# Mutating an antibody Fv against bacterial 8-oxo-dGTP diphosphatase

A loop proline, approached by both antibody chains, is the most distinctive residue of this site on bacterial 8-oxo-dGTP diphosphatase. Its loop leads into a helix, and arginines on nearby strands give the site a positively charged edge. All structures and binding effects described here are computed predictions, not experimental measurements.

Target sequence: MVKVIRVVGAVIEHQGRILACRRHPDKAEGGKWEFPGGKVEPGETPQQALSREISEELDIHDAKVRDLVTRATTQSGDKRIDLACYQVDVTTLPSSSTDHDSMKWCTREQLSTLNWARADLPTVEKLTTRAATHESYSDRSKDAQR

Starting Fv: VH: QVQLQQSDAELVKPGASVKISCKASGYTYKYVYMHWAKQKPEQGLEWIGYIVLENGNTKYNEKFKGKATLTADKSSSTAYMQLNSLTSEDSAVYFCKRVPLDHWGQGTTLTVSS VL: DIQMTQSPASLSVSVGETVTITCRASENIQGELAWYQQKQGKSPQLLVYAADNLMDGVPSRFSGSGSGTQYSLKINSLQSEDFGSYYCQHLYNPVETFGGGTRLEIK

The two are predicted to dock like this:
Amino acid sequence: MVKVIRVVGAVIEHQGRILACRRHPDKAEGGKWEFPGGKVEPGETPQQALSREISEELDIHDAKVRDLVTRATTQSGDKRIDLACYQVDVTTLPSSSTDHDSMKWCTREQLSTLNWARADLPTVEKLTTRAATHESYSDRSKDAQR
Amino acid sequence: QVQLQQSDAELVKPGASVKISCKASGYTYKYVYMHWAKQKPEQGLEWIGYIVLENGNTKYNEKFKGKATLTADKSSSTAYMQLNSLTSEDSAVYFCKRVPLDHWGQGTTLTVSS
Amino acid sequence: DIQMTQSPASLSVSVGETVTITCRASENIQGELAWYQQKQGKSPQLLVYAADNLMDGVPSRFSGSGSGTQYSLKINSLQSEDFGSYYCQHLYNPVETFGGGTRLEIK
């Protein structure tokens, strides 16, 4: 029996670095890294669910959910995880998380050094390739150097 | 147990304003979206917009910008919708709905009659 | 804004029959579709979310399906309590448009 679980994740970027969060060791896939987020509950849009999860997990109530980065379905045991990751802007940096035992601000190159949960890998791959960046003068310069 | 209690039916004259309330109790989420919808007789549902109870942020259907103003009182868990410059086209039942997890208020009937 | 075209507008059927109601979105909504039931004089109630997930307590004779722009609600072996109005709604972007509704009446 295959269930599809709809999940959202936040790509929070600050000064060129992206937030990665490590799951508590006691949880399923404990010790693996993920983008902060959670399940989409009945009645929510994905963006509403993401705003709620950021508020609940990171205590940030003014996050602005922006463009979709990736949406991909991956297999996890007898379940499928449909993860949609969005760019999220914050004005206050998170210092703790109710769901994570570690947080790290990574350059795009540093993302590949972490042990990611399987569902988050498509987003990591998107963020670490040159094709993932939206065009700007500064962004084009960074992408050209990679 | 989640309950949404809306204010009583209103009978008003054209050109007036009305403020409809929706009080929430028994909900388990801190970060709640309170949505509003309009249903005219023999017509379907129209989404008006939402307000976030935690921070007061709003989003509106473009059709209702200028007509509806959404506010909230976080301490009483009450959302409000003010409708301005009423005409007969505003006669409808208005529902509030809580998100996450679907729960609807009982509806408030607004009749605009000269 | 994403427009939702729901059909049929009304349907007259007998207990025990099978009904399919359709909803077409003007753009790909990636499965972010909800179905509501509204009985006369009552508030709507969510039946299905994310195209094919039944709410707890909804009988298994209800099922949702679809992807992209085309979605359906199917009711097998109708019961007397299933008559009323049905609405789809997309939950894909901030302007959450409803379909026009389907009135399901006993024949």

Binder residues carry the prefix H: (heavy chain) or L: (light chain), and target residues carry none. Numbering is sequential along each chain and follows no antibody scheme.

In the starting model, CDR-H3 and the light chain surround the loop from Glu41 to Thr45. CDR-H1 lies against the helix, CDR-H2 meets His61, and L:Glu32 forms salt bridges with Arg6 and Arg71. Each design is made from and compared with the baseline, the best sequence up to that point.

## 1. H:Y29Q/L:N53M

The H:Y29Q/L:N53M variant's predicted engagement with the target remains steady. In CDR-H1, H:Tyr29 packs against Glu41 and Arg52, whereas glutamine only grazes Glu56. Elsewhere, H:Leu101 loses its packing on Pro42. In CDR-L2, both L:Asn53 and the methionine merely brush Val4. The tyrosine's contacts thus appear dispensable, but the pair offers no advantage and is not kept.

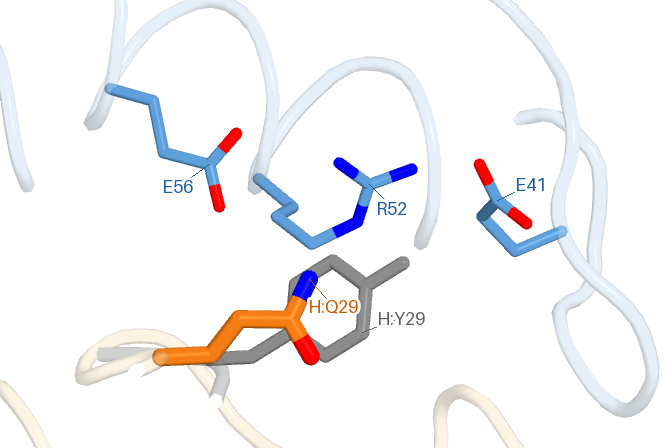
H:Y29Q, with the old side chain in gray, the new one in orange, and target residues Glu41, Arg52 and Glu56 in blue. Throughout, dashed lines are the polar contacts of just the one model drawn; only those that persist from model to model count as bonds in the text.

## 2. H:D102G/L:L91A

With H:D102G/L:L91A, the binder's modelled hold on the target is far looser. In the baseline, L:Leu91 of CDR-L3 lies across Gly43, Glu44 and Thr45, while H:Asp102 of CDR-H3 scarcely reaches Pro42. The variant cannot be placed reliably on the target. Alanine may leave a gap against the loop, and glycine may make CDR-H3 too flexible, but the two effects cannot be separated. The baseline stands.

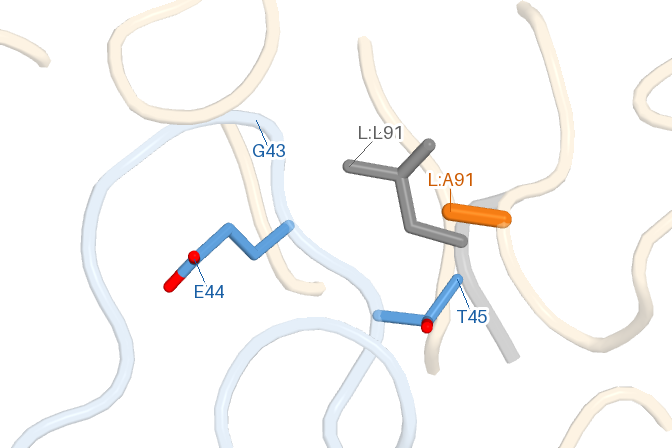
L:L91A beside target residues Gly43, Glu44 and Thr45.

## 3. H:E54L/H:V99T

As a result of H:E54L/H:V99T, predicted affinity is gained. In CDR-H2, H:Leu54 rests on His61 as the glutamate did, but without a charge that is costly to shield from water. In CDR-H3, H:Thr99 retains valine's contact with Gly43 and gives up that with Glu44; its similar shape and added hydroxyl may suit this polar loop. No new contact explains the gain, and either mutation could be responsible. Both enter the baseline.

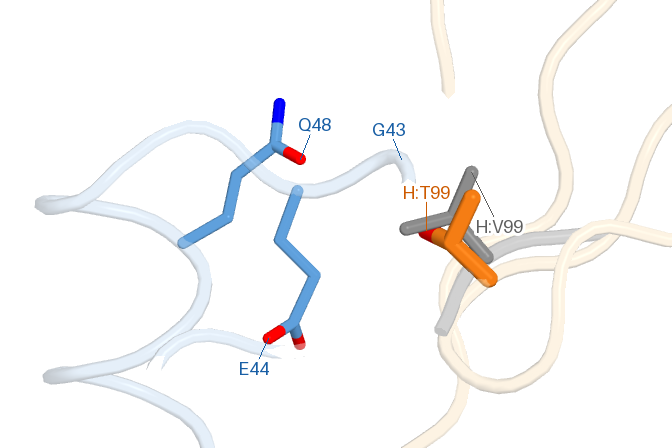
H:V99T with target residues Gly43, Glu44 and Gln48.

## 4. L:Y49L/L:N93I

L:Y49L/L:N93I is predicted to weaken binding greatly. The framework residue L:Tyr49 sits against Pro42, as does the leucine replacing it. In CDR-L3, L:Asn93 and the isoleucine both just skim Thr45, and elsewhere H:Asp102 gains packing on Pro42. These contacts do not account for the loss. Aromatic rings stack well on proline, which leucine may be unable to match, although the isoleucine could also be at fault. Neither mutation is retained.

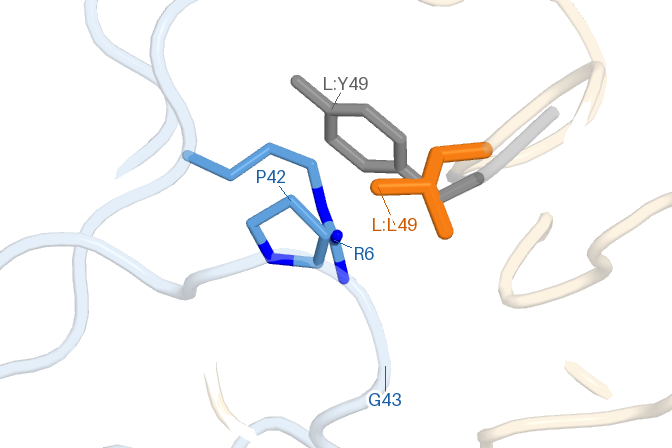
L:Y49L with target residues Arg6, Pro42 and Gly43.

## 5. H:L54F/H:D102F/L:E96K

The computed consequence of H:L54F/H:D102F/L:E96K is severely weakened binding. In the baseline, H:Leu54 contacts His61, H:Asp102 lies at the fringe of Pro42 and Gly43, and L:Glu96 of CDR-L3 packs against Thr45 and hydrogen-bonds to Gln48. No dependable complex emerges for the variant. Lysine cannot accept a hydrogen bond as glutamate can, and the phenylalanines may crowd their surroundings, so any of the three could contribute. All are discarded.

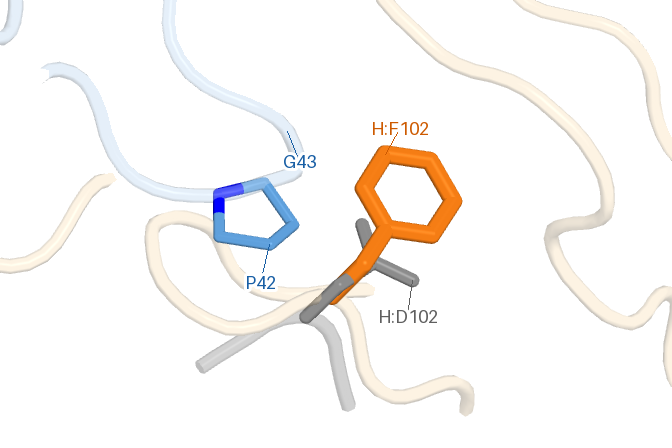
H:D102F near target residues Pro42 and Gly43.

## 6. H:Y50W

In the model, the H:Y50W variant seems to bind about as strongly as the baseline. Tyrosine and tryptophan at this CDR-H2 position both make only glancing contact with Gln48, so the larger ring adds little there. A new contact between L:Pro94 and Arg146 brings no evident benefit, and the tyrosine stays.

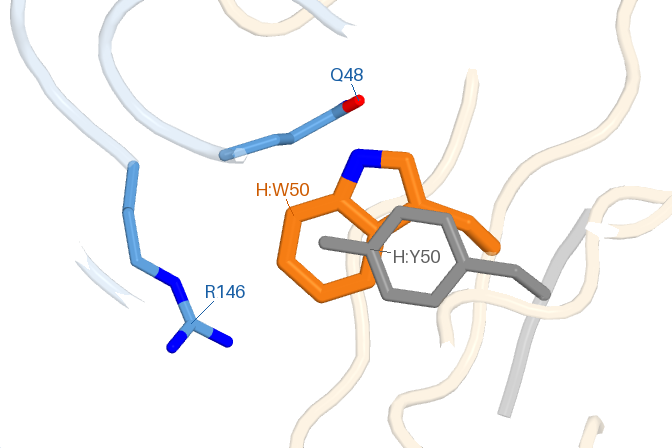
H:Y50W with target residues Gln48 and Arg146.

## 7. H:L101G

The H:L101G variant's engagement with the target is expected to intensify. In the current baseline, H:Leu101 of CDR-H3 hardly meets Pro42, whereas glycine forms a backbone-to-backbone hydrogen bond with it. Leucine makes the same bond in the starting model, so the bond alone is an incomplete explanation. Glycine, being small and flexible, plausibly lets the main chain approach with less strain. The mutation is carried forward.

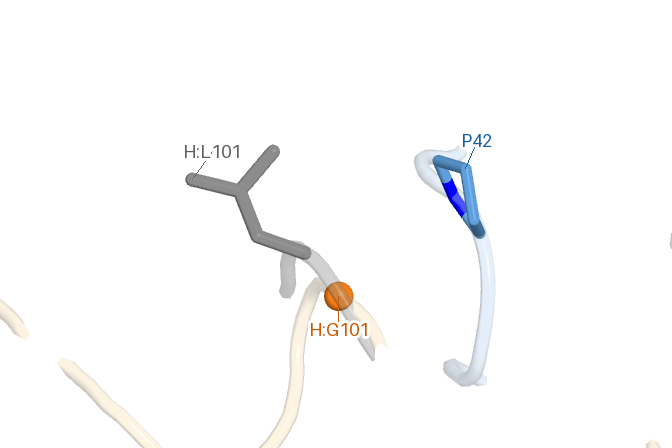
H:L101G beside target residue Pro42.

## 8. H:Y31N/H:P100W/L:M55Y

The change H:Y31N/H:P100W/L:M55Y leaves the predicted hold much looser. In the baseline, H:Tyr31 of CDR-H1 covers Ser51, Arg52, Ser55 and His61. H:Pro100 of CDR-H3 fits against Glu41 and Arg52, and L:Met55 of CDR-L2 against Pro42. The variant's placement is too uncertain to assign contacts. Asparagine offers less packing surface, tryptophan replaces a compact, rigid residue with a bulky one, and tyrosine may crowd Pro42. Their separate costs are unknown, and none is kept.

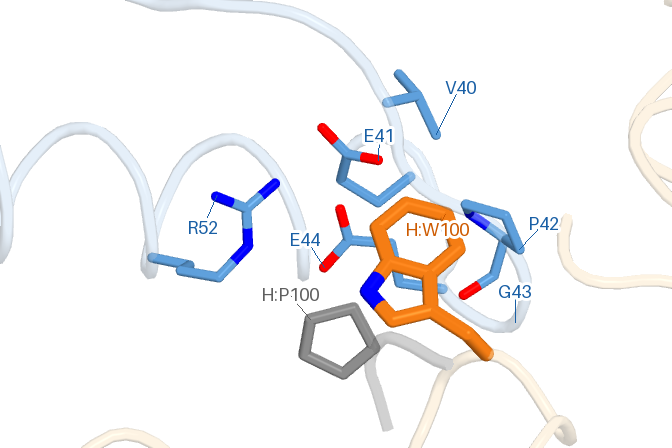
H:P100W, overlaid on the earlier design's pose, with target residues Val40 to Glu44 and Arg52.

## 9. H:Y33F/H:G101L/L:D52S

As a result of H:Y33F/H:G101L/L:D52S, computed affinity falls. In CDR-H1, phenylalanine preserves the packing of H:Tyr33 on Gln48 but lacks the hydroxyl that bonds to its backbone. In CDR-L2, serine loses the faint contact of L:Asp52 with Lys3. H:Leu101 keeps glycine's backbone bond to Pro42.

New packing of H:Tyr29 on Arg52 and H:Pro100 on Glu44 does not compensate, nor does a salt bridge from H:Lys30 to Asp59. Given design 7, the returning leucine is a plausible cause. The baseline is unchanged.

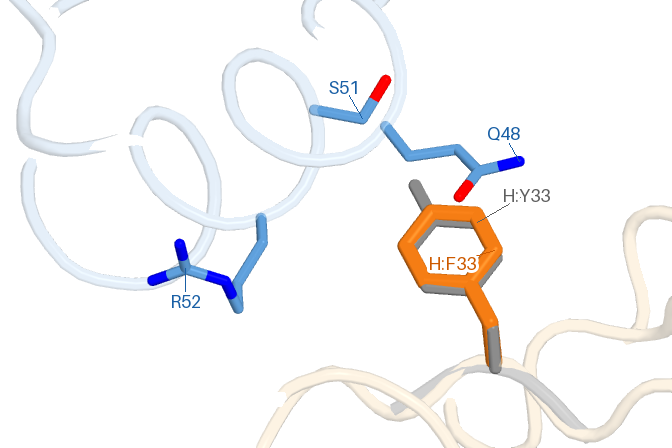
H:Y33F with target residues Gln48, Ser51 and Arg52.

## 10. H:Y31M/H:Y33F/L:D52S

H:Y31M/H:Y33F/L:D52S has no appreciable effect on predicted binding. H:Met31 covers Ser51, Arg52, Ser55 and His61 just as tyrosine does, suggesting that packing surface matters more here than aromaticity. H:Phe33 and L:Ser52 lose the same contacts as in design 9, and the same contacts appear elsewhere. The comparison points again to H:Leu101 as that design's liability, although methionine could be offsetting a cost here. These mutations are not adopted.

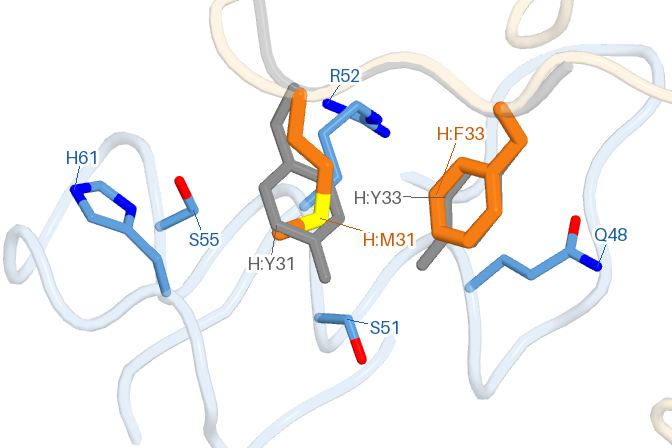
H:Y31M/H:Y33F with target residues Gln48, Ser51, Arg52, Ser55 and His61.

## 11. H:Y50M

The expected consequence of H:Y50M is preserved binding. H:Tyr50 packs against Gln48 in the present baseline, while methionine only brushes it. Together with the tryptophan of design 6, this suggests that the position tolerates different large side chains and that its contact contributes little. Tyrosine is retained.

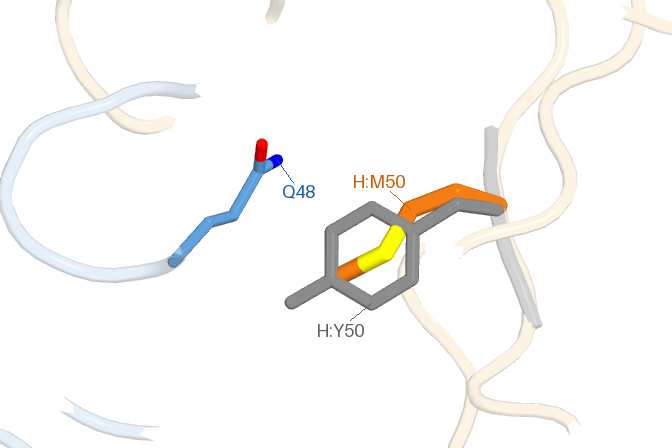
H:Y50M beside target residue Gln48.

## 12. H:Y33K/H:N57Y/L:A50K

The H:Y33K/H:N57Y/L:A50K variant seems, by prediction, to bind far less strongly than the baseline. Before mutation, H:Tyr33 packs and hydrogen-bonds at Gln48, L:Ala50 of CDR-L2 lies against Arg6, and H:Asn57 of CDR-H2 has no stable target contact. The variant yields no trustworthy bound arrangement. One lysine removes a ring from the helix face and the other would bring bulk and positive charge next to Arg6. Both are plausible causes, though neither is isolated, and the design is set aside.

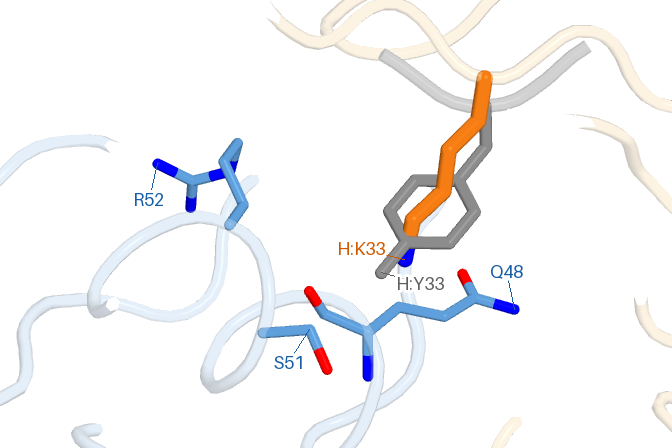
H:Y33K, overlaid on the earlier design's pose, with target residues Gln48, Ser51 and Arg52.

## 13. L:Q30N/L:D52G

For L:Q30N/L:D52G, modelled engagement stays about level. L:Gln30 of CDR-L1 both packs against Arg71 and hydrogen-bonds to it, while the shorter asparagine makes only a backbone hydrogen bond. Glycine removes the marginal contact of L:Asp52 with Lys3. Neither original side chain appears essential, but the baseline remains as it is.

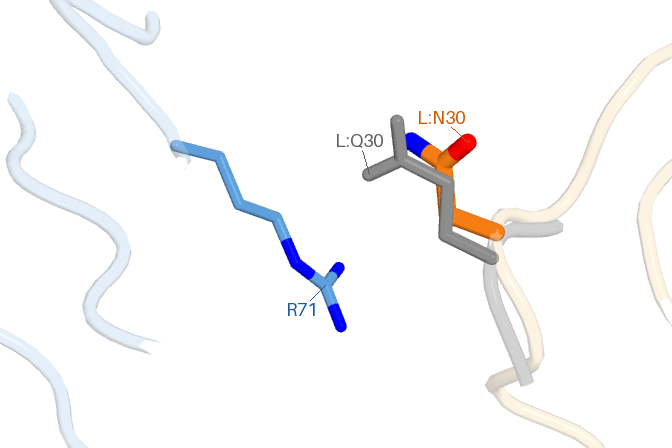
L:Q30N beside target residue Arg71.

## 14. L:Q30E/L:P94D/L:V95P

With L:Q30E/L:P94D/L:V95P, the predicted hold on the target is tighter. L:Glu30 keeps the packing on Arg71 but loses glutamine's hydrogen bond; its charge may complement the arginine, although no salt bridge appears. In CDR-L3, L:Pro94 only grazes Gln47, whereas aspartate hydrogen-bonds to Gln48. Neither L:Val95 nor its replacement contacts the target steadily, so any effect of the proline probably comes through loop shape. H:Pro100 also gains packing on Glu44. The credit cannot be divided, and all three mutations are kept.

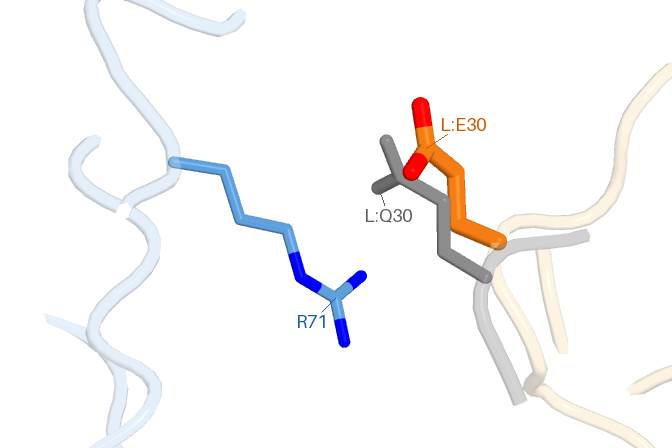
L:Q30E beside target residue Arg71.

## The resulting Fv and the preferences of the site

Design 14 is the best overall. It carries H:E54L/H:V99T/H:L101G/L:Q30E/L:P94D/L:V95P, has a confidently modelled interface, and is predicted to bind far better than the starting Fv.

Final sequence: VH: QVQLQQSDAELVKPGASVKISCKASGYTYKYVYMHWAKQKPEQGLEWIGYIVLLNGNTKYNEKFKGKATLTADKSSSTAYMQLNSLTSEDSAVYFCKRTPGDHWGQGTTLTVSS VL: DIQMTQSPASLSVSVGETVTITCRASENIEGELAWYQQKQGKSPQLLVYAADNLMDGVPSRFSGSGSGTQYSLKINSLQSEDFGSYYCQHLYNDPETFGGGTRLEIK

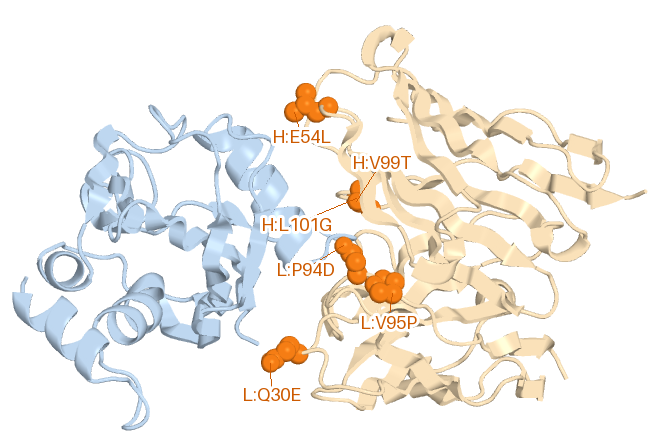
The final complex, with the target in pale blue, the binder in pale orange, and side chains that differ from the start as orange spheres.

The predictions favor a close fit around the Pro42 loop. An aromatic L:Tyr49 and nonpolar L:Met55 meet the proline, L:Leu91 covers Gly43 and Thr45, and CDR-H3 stays compact through H:Thr99, H:Pro100 and H:Gly101. Only the glycine's benefit is isolated by a single mutation; the other preferences are inferred from combinations.

Along the helix and at His61, the models favor substantial packing side chains: tyrosine or methionine at H:31, an aromatic ring at H:33 and leucine at H:54. On the light chain they favor acidic residues, with L:Glu30 at Arg71, L:Glu32 bridging Arg6 and Arg71, and L:Asp94 and L:Glu96 hydrogen-bonding to Gln48. They disfavor combinations that add bulk to CDR-H3, shrink H:Tyr31 to asparagine, trim L:Tyr49 or L:Leu91, or place lysine at H:33, L:50 or L:96.